Mutating a minibinder against an ArpU family transcriptional regulator

The target is an ArpU family transcriptional regulator, or possibly one domain of it.

Target sequence: MVNLGLFPEIDEVETRKAVSKFLTKDLERLLLMSGHDLLDLKSPQLSQAPGHSNGKNHAEASIIRGLNAEAMVKAVADTIAHCSENSQKVLLGLFIYQKSWYEVQKTLFCEHNKLGYTRQKALYDFADSFDYWQRVNRCEPIIDLHRYK

Starting binder: MSKKQAKLILFIALAMPDASEENLKKFLDHVEELIKDDPEAMADLEEIKKEKDPKKIKYKMQELYDKHYANQ

Folding the sequences together gives this model.
Amino acid sequence: MVNLGLFPEIDEVETRKAVSKFLTKDLERLLLMSGHDLLDLKSPQLSQAPGHSNGKNHAEASIIRGLNAEAMVKAVADTIAHCSENSQKVLLGLFIYQKSWYEVQKTLFCEHNKLGYTRQKALYDFADSFDYWQRVNRCEPIIDLHRYK
Amino acid sequence: MSKKQAKLILFIALAMPDASEENLKKFLDHVEELIKDDPEAMADLEEIKKEKDPKKIKYKMQELYDKHYANQ
């Protein structure tokens, strides 16, 4: 493939790998951060122990990180919900539920090769639409899952 | 089965817009597989499965998440 410099050249294989890793590994980390910040919201009132005057700023930073992590997981949910029905089933089945290909093929009533194509499309479409849903949910920072040649 | 995975599935379900009763119960079926060995969580989940109104299902799913998984 020749890139004439008119548009960013996306590495499709590396993009799919990045989305797959994000959905199967990075989401758990984001959810842990979200839960941690909710616990910090319910932390005892800031009582000043010696040497702990920065506790207020730490609690605020933890709340902000938790709200950002929660927003990111909401953006993931929005992105999945707004994919085609078949893409949604693949994203949920293979990446969120982590079911076998056979189990997901049964849900889609499709053959192995059709699942392979649907999987590639679902991962692509996720990467393409995820920017919009991050912005809708006011995520900070905005994560770009595309990888470039 | 991992409590972290059940936590993720519940959070995704709660965050998804316009989820139908059928879709919410599919999420619950997958959570059920992961929490079979936690009788308190299973009892709460079975109560949720009796609901038909998606708003009530989401409310009870939020309560289950808060009680069992939000602090994990």
């Amino acid at each position: 493939m020749v890139n004439l410099g008119l548009f960013p050249e996306i590495d499709e294989v590396e993009t799919r790998k990045a989305v797959s890793k994000f959905l199967t590994k990075d989401l758990e980390r984001l959810l842990l951060m979200s839960g941690h910040d909710l616990l910090d919201l319910k932390s005892p009132q800031l009582s000043q122990a010696p040497g702990h005057s920065n506790g207020k700023n730490h609690a605020e930073a933890s709340i902000i990180r938790g709200l950002n992590a929660e927003a990111m997981v909401k953006a993931v949910a929005d992105t999945i919900a707004h994919c085609s029905e078949n893409s949604q089933k693949v994203l949920l089945g293979l990446f969120i539920y982590q079911k076998s290909w056979y189990e997901v093929q049964k849900t889609l009533f499709c053959e192995h090769n059709k699942l392979g194509y649907t999987r590639q499309k679902a991962l692509y479409d996720f990467a393409d639409s995820f920017d919009y849903w991050q912005r809708v949910n006011r995520c900070e920072p905005i994560i770009d899952l595309h990888r470039y040649k | 089965m991992s409590k972290k995975q059940a936590k993720l599935i519940l959070f995704i379900a709660l965050a998804m817009p316009d989820a139908s009763e059928e879709n919410l119960k599919k999420f619950l079926d997958h959570v059920e597989e992961l929490i079979k060995d936690d009788p308190e969580a299973m009892a709460d989940l079975e109560e949720i499965k009796k609901e038909k109104d998606p708003k009530k299902i989401k409310y009870k799913m939020q309560e289950l998440y808060d009680k069992h998984y939000a602090n994990q």

All structures and binding outcomes here are computational predictions, and none has been measured.

Problem: The first step mutates the starting binder, our template until something beats it. Binder Gln5 and Ala15, in helix 1, hydrogen-bond to the target's Tyr97 backbone and touch its Lys74, respectively. Met16, in the following loop, rests on target Ala77, Ile80 and Ala81. Is the Q5D, A15I, M16I variant predicted to bind worse than the template?

Solution: Yes, far worse. No reliable pose emerges, so the mutations cannot be judged individually.

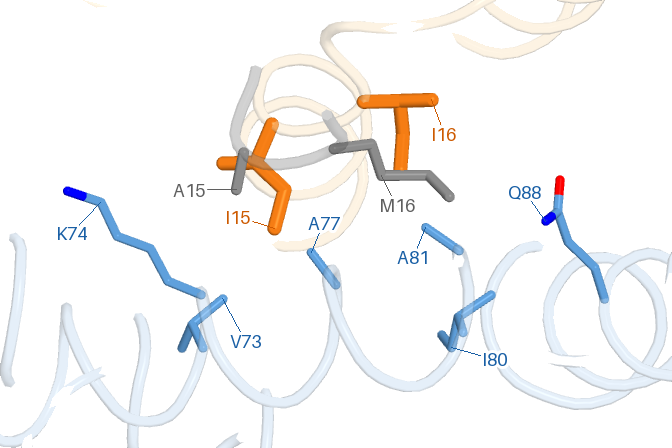
M16I and A15I overlaid on the template's pose near target Lys74, Ala77, Ile80 and Ala81, with old side chains gray, new ones orange and target residues blue. The close-ups each come from a single predicted structure, whose polar contacts are dashed; the text goes by what most predictions agree on, which may be fewer bonds.

Problem: Besides Gln5 and Ala15, this step changes loop residue Pro17, which sits on target Ala81, and His30, which leans on target Tyr97 from helix 2. Tighter or looser predicted binding after Q5E, A15F, P17M and H30M?

Solution: Much looser, again without a dependable pose. Losing proline's rigidity might contribute, but nothing isolates it.

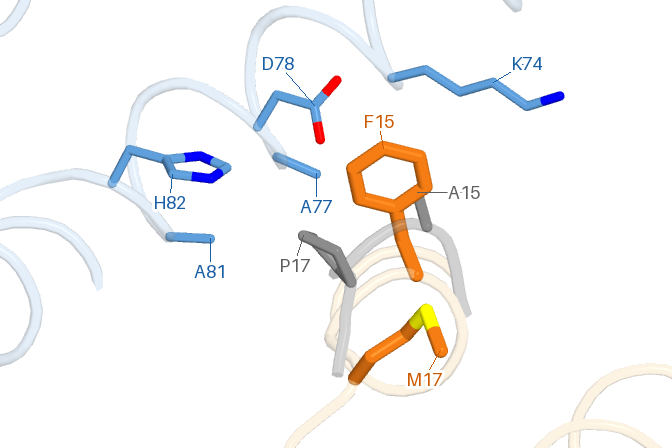
P17M and A15F overlaid on the template's pose near target Lys74, Asp78 and Ala81.

Problem: Binder Ile9, in helix 1, lies against target Tyr97. Estimate whether I9Y improves, impairs or maintains binding.

Solution: It likely impairs binding severely, and the model cannot place the binder with confidence. A bulky ring probably does not fit where the compact isoleucine does.

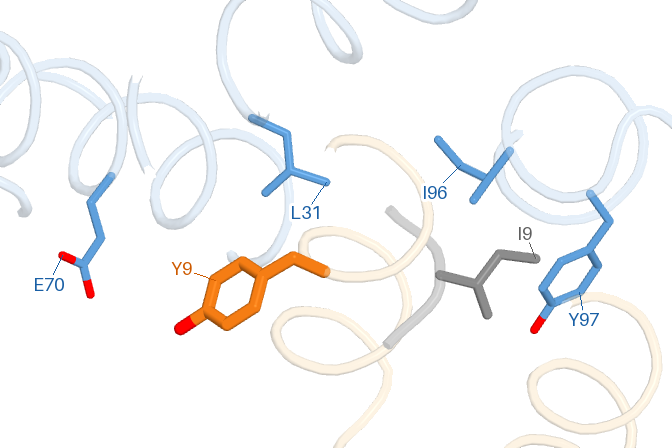
I9Y overlaid on the template's pose near target Ile96 and Tyr97.

Problem: Binder Ala15 touches target Lys74, His30 touches Tyr97, and Glu33 in helix 2 forms a salt bridge with Lys99. Ala70, in the binder's tail, has no steady partner. Relative to the template, is the A15K, H30Y, E33S, A70L variant a tighter or looser predicted binder?

Solution: Far looser, with no trustworthy pose. Serine cannot make the salt bridge, though any of these mutations could be responsible.

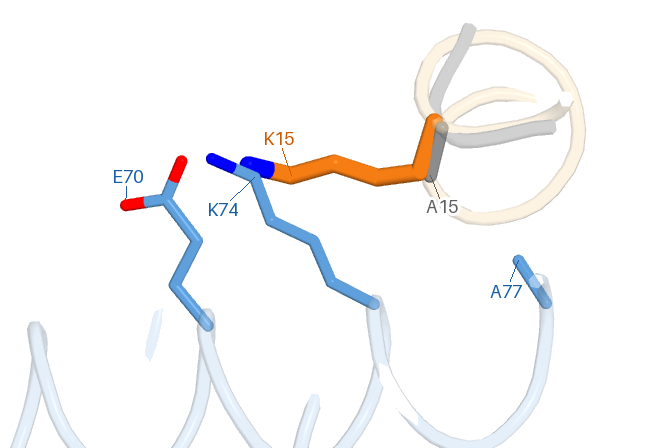
A15K overlaid on the template's pose near target Glu70, Lys74 and Ala77.

Problem: Binder Lys26, in helix 2, makes no lasting contact with the target. Is K26E predicted to bind worse than the template?

Solution: No, it's far better, and it becomes the template. Glu26 only grazes target Tyr97, too little to explain the gain. Swapping a positive charge for a negative one may suit a face that approaches target Lys99.

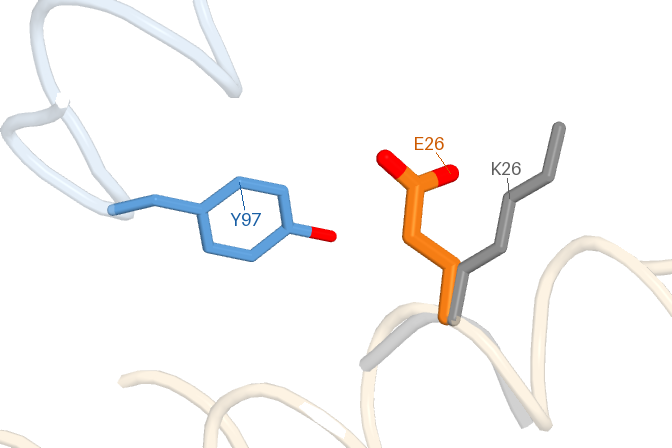
K26E beside target Tyr97.

Problem: The binder's loop residue Met16 now rests on target Ile80 and Ala81. Tighter or looser predicted binding after M16L?

Solution: Much looser. Leu16 touches Ala77 and Ala81 but no longer Ile80. Methionine's long, unbranched chain seems to reach along this target helix in a way leucine cannot.

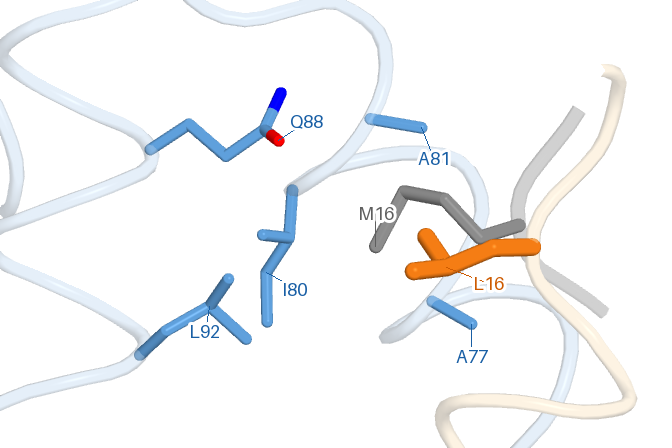
M16L against target Ala77, Ile80 and Ala81.

Problem: Binder Phe11, in helix 1, covers target Glu70 and Val73. In helix 2, Glu26 brushes target Tyr97 and Phe27 contacts Leu92 and Tyr97. Estimate whether F11V, E26D and F27Q together improve, impair or maintain binding.

Solution: They likely maintain it, and the template stays. Val11 meets target Leu31, while Asp26 and Gln27 just skim Tyr97. New contacts from binder Leu8 and Ile12 to target Ile96 may offset the missing rings.

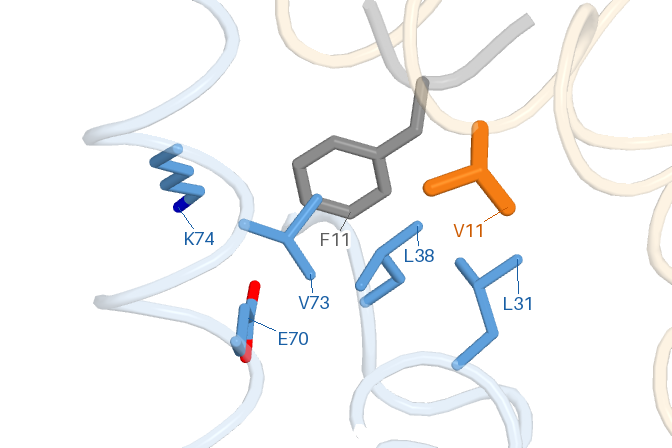
F11V near target Leu31, Glu70 and Val73.

Problem: Binder Ala15 still lies against target Lys74. Relative to the template, is A15S a tighter or looser predicted binder?

Solution: Neither, so it is not kept. Ser15 holds the same contact, and its hydroxyl apparently adds little.

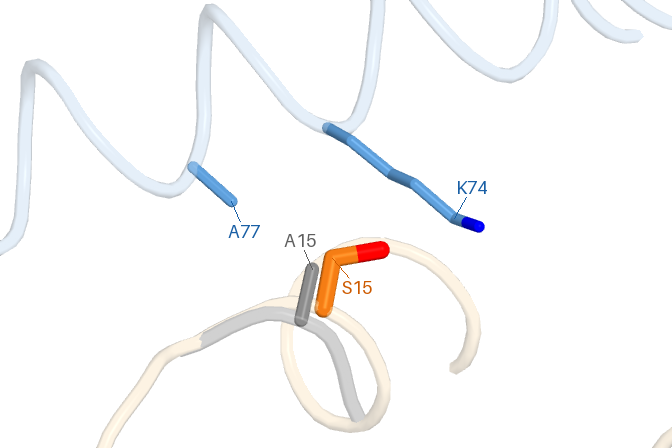
A15S beside target Lys74 and Ala77.

Problem: Binder Ile9 continues to press on target Tyr97. Is I9M predicted to bind worse than the template?

Solution: Yes, worse. Met9 reaches both Ile96 and Tyr97, but binder Gln5 loses its hydrogen bonds to their backbone, and Glu33 loses its bridge to target Lys99. As with tyrosine, a longer side chain here may unsettle the fit.

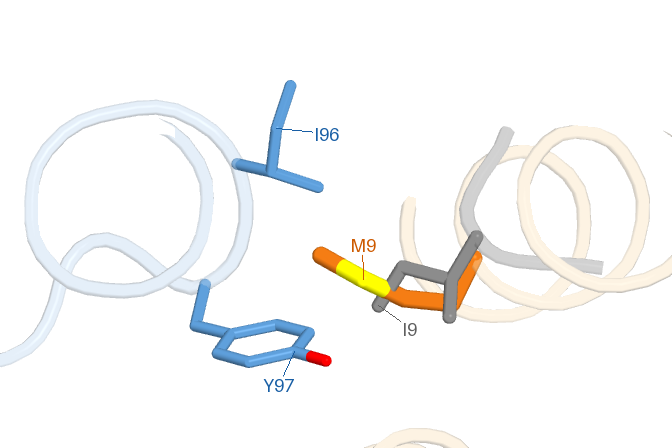
I9M against target Ile96 and Tyr97.

Problem: Binder Ile12, in helix 1, touches target Ala77. Tighter or looser predicted binding after I12M?

Solution: Neither, really, and the template stands. Met12 extends to target Val76 and Ile96 as well, suggesting spare room. Binder Gln5 loses its bond to the Ile96 backbone, which may cancel the benefit.

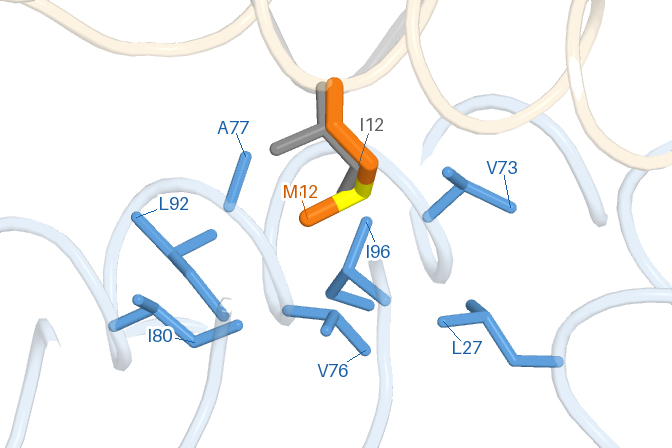
I12M among target Val76, Ala77 and Ile96.

Problem: Binder Leu8, in helix 1, contacts target Leu27 and Leu31. Phe11 covers target Glu70 and Val73, Ile12 meets Ala77, and Met16 meets Ile80 and Ala81. Estimate whether L8E, F11K, I12A and M16A improve, impair or maintain binding.

Solution: They likely impair it badly, leaving no credible pose. Replacing a hydrophobic face with charges and stubs probably removes much of the grip on this largely nonpolar patch.

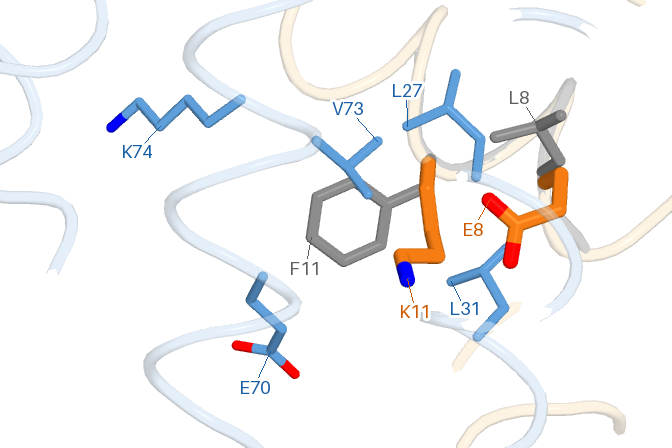
L8E and F11K overlaid on the template's pose near target Leu27, Leu31, Glu70 and Val73.

Problem: Binder His30 touches target Tyr97 and Lys99, Glu33 pairs with Lys99, and Ala70 grazes Leu38. Relative to the template, is the H30Q, E33R, A70L variant a tighter or looser predicted binder?

Solution: Neither, and the template is unchanged. Gln30 keeps Tyr97, while Leu70 finds no steady partner. Arg33 sits near the like-charged Lys99 but bridges to target Glu103, plausibly an even trade.

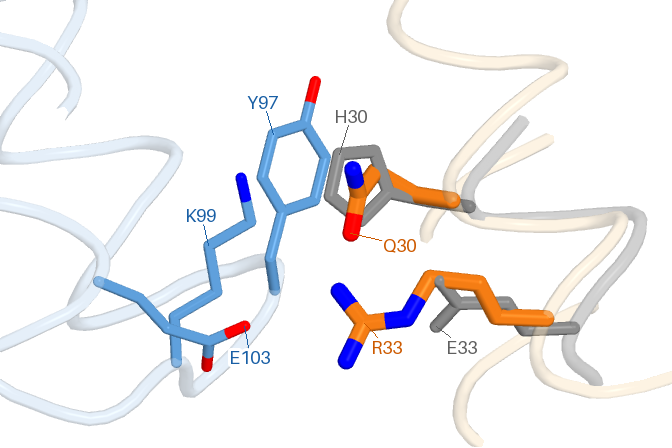
H30Q and E33R near target Tyr97, Lys99 and Glu103.

Problem: Binder Gln5 hydrogen-bonds to the backbone of target Ile96 and Tyr97, Ala15 touches Lys74, and His30 touches Tyr97 and Lys99. Is the Q5R, A15K, H30N variant predicted to bind worse than the template?

Solution: No, it's better, and it takes over as template. The pose shifts. Lys15 forms a salt bridge with target Asp78, Asn30 hydrogen-bonds to Lys99, and Arg5 lightly touches the area around Glu28 and Gln98. Binder Met1 also settles on target Glu28, Leu31 and Leu32. The new polar pairings may help, but A15K was also in a much weaker predicted variant, so context seems to matter.

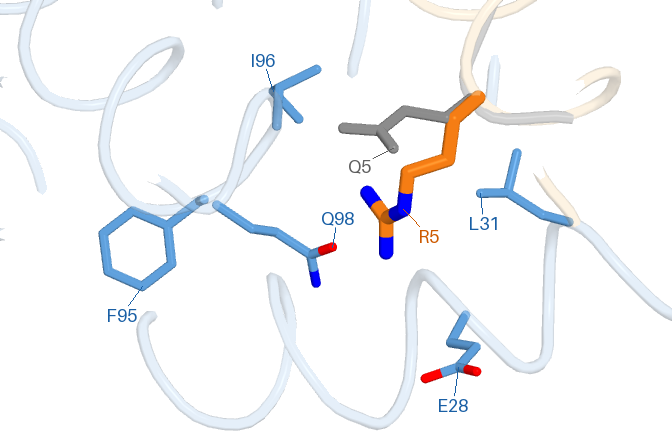
Q5R near target Glu28, Ile96 and Gln98, with the old binder overlaid on the new pose.

Problem: Binder Ile12 now nestles among target Ala77, Ile80, Ala81, Leu92 and Ile96. Lys15 pairs with target Asp78, Asn30 bonds to Lys99, and Asn23 in helix 2 has no steady contact. Tighter or looser predicted binding after I12F, K15A, N23E and N30H?

Solution: Much looser. The pose moves, with Phe12 reaching target Leu27 and Val76 and Glu23 brushing Gln88. The Asp78 bridge, the Lys99 hydrogen bond and binder Met1's contacts disappear. Those losses could explain the drop, which cannot be pinned on the phenylalanine.

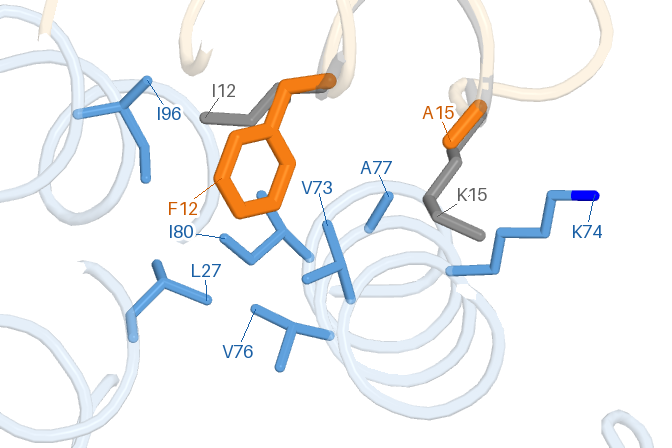
I12F and K15A near target Lys74, Val76, Ala77 and Ile96, with the old binder overlaid on the new pose.

Problem: Binder Arg5 skims target Glu28 and Gln98, among others. Met16 touches target Gln88, Phe27 touches Leu92, and Asn30 contacts Tyr97 and Lys99. Estimate whether R5H, M16I, F27L and N30Q improve, impair or maintain binding.

Solution: They likely impair it greatly, and no convincing pose remains. The cause is unresolved, though a branched residue at 16 again accompanies a large predicted loss.

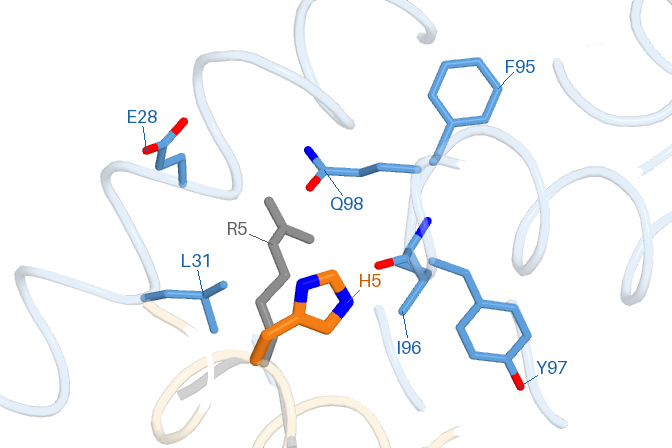
R5H overlaid on the template's pose near target Glu28, Ile96 and Gln98.

Problem: Binder Glu33 pairs with target Lys99, and Tyr65 in helix 4 grazes target Glu70. In the binder's tail, Asn71 has no steady partner and Gln72 brushes target Gly35. Relative to the template, is the E33D, Y65F, N71G, Q72H variant a tighter or looser predicted binder?

Solution: Neither, so the template stays. Asp33 and Phe65 make no lasting contact, and Gly71 and His72 only skim Gly35. Both the tail and the Lys99 salt bridge appear peripheral in this pose.

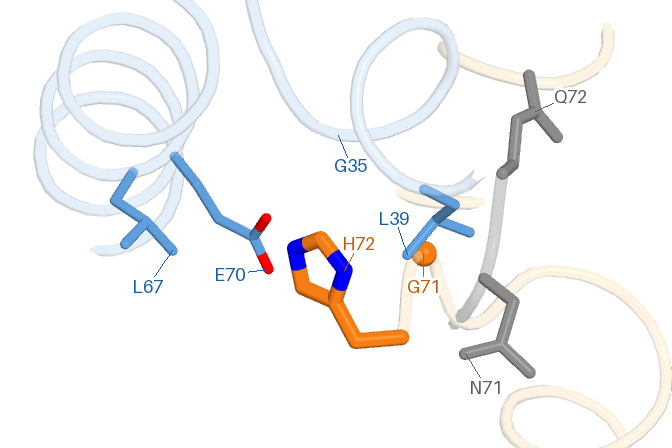
Q72H and N71G near target Gly35 and Leu39, with the old binder overlaid on the new pose.

Problem: Binder Leu8 contacts target Leu27, Leu31 and Ile96, and Ile12 occupies the patch around Ala77, Ile80, Leu92 and Ile96. Binder Asn23 and Gln62, the latter in helix 4, lack steady contacts. Is the L8I, I12F, N23L, Q62R variant predicted to bind worse than the template?

Solution: No, it's better, and it becomes the template. In a shifted pose, Phe12 spans target Leu31, Val76, Ala77, Ile80, Leu92 and Ile96, while Ile8 meets Glu28, Leu31 and Leu32. Leu23 grazes Gln88, Leu92 and Tyr97, Arg62 stays clear, and binder Lys15 now pairs with target Glu70. Fuller hydrophobic packing is a plausible reason, although the earlier I12F variant suggests the ring needs suitable neighbors.

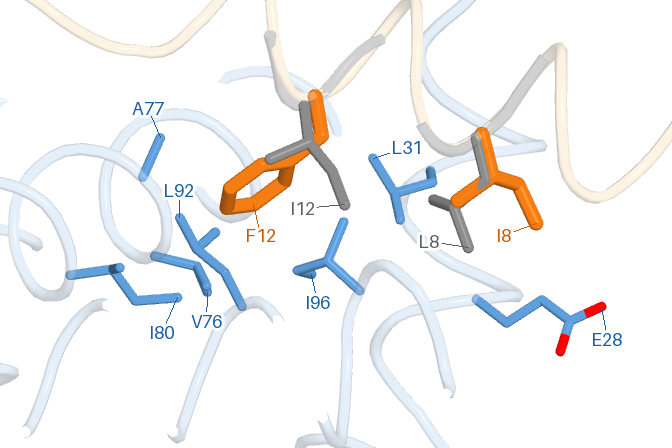
I12F and L8I among target Leu31, Val76, Ile80, Leu92 and Ile96, with the old binder overlaid on the new pose.

Problem: Binder Phe27 lies against target Leu92 and Tyr97. Tighter or looser predicted binding after F27R?

Solution: Much looser. Arg27 hardly reaches Tyr97, the pose shifts, and binder Phe12 comes off target Leu31. Since glutamine was tolerated here alongside other mutations, the trouble may be arginine's charge and length beside a nonpolar patch, more than the missing ring.

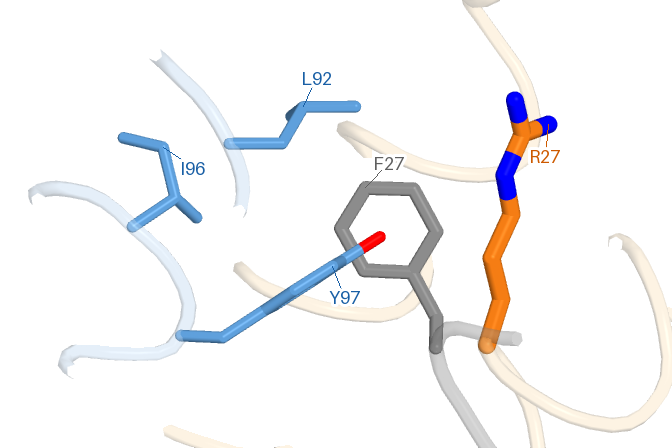
F27R near target Leu92, Ile96 and Tyr97.

The best design overall carries K26E, then Q5R, A15K and H30N, then L8I, I12F, N23L and Q62R. It has a confidently modelled interface and is predicted to bind far better than the starting binder.

Final binder: MSKKRAKIILFFALKMPDASEELLKEFLDNVEELIKDDPEAMADLEEIKKEKDPKKIKYKMRELYDKHYANQ

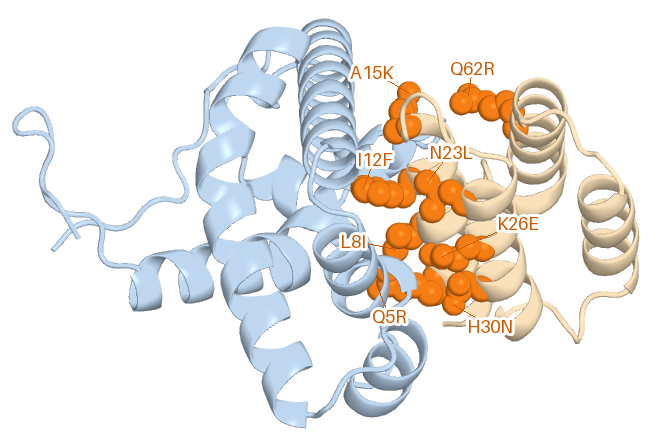
The final complex, with the target pale blue, the binder pale orange and side chains that differ from the start as orange spheres.

The predictions favor a hydrophobic face on binder helix 1. Ile8 and Phe11 cover target Leu31, Phe12 fills the space between Val76, Ile80, Leu92 and Ile96, and compact Ile9 meets Ile96 and Tyr97. In the loop, unbranched Met16 and Pro17 rest on target Ala81, while Phe27 in helix 2 covers Leu92 and Tyr97.

Around that core, the predictions favor complementary polar side chains. Binder Lys4 and Arg5 pair with target Glu28, and Lys15 with Glu70. Glu26, the only mutation to bring a predicted gain by itself, ends up hydrogen-bonded to target Tyr97, and Asn30 to Lys99. Position 33 and the tail look more forgiving. The models argue against longer side chains at 9, branched ones at 16, positive charge at 26 or 27, and stripping the hydrophobic face from helix 1.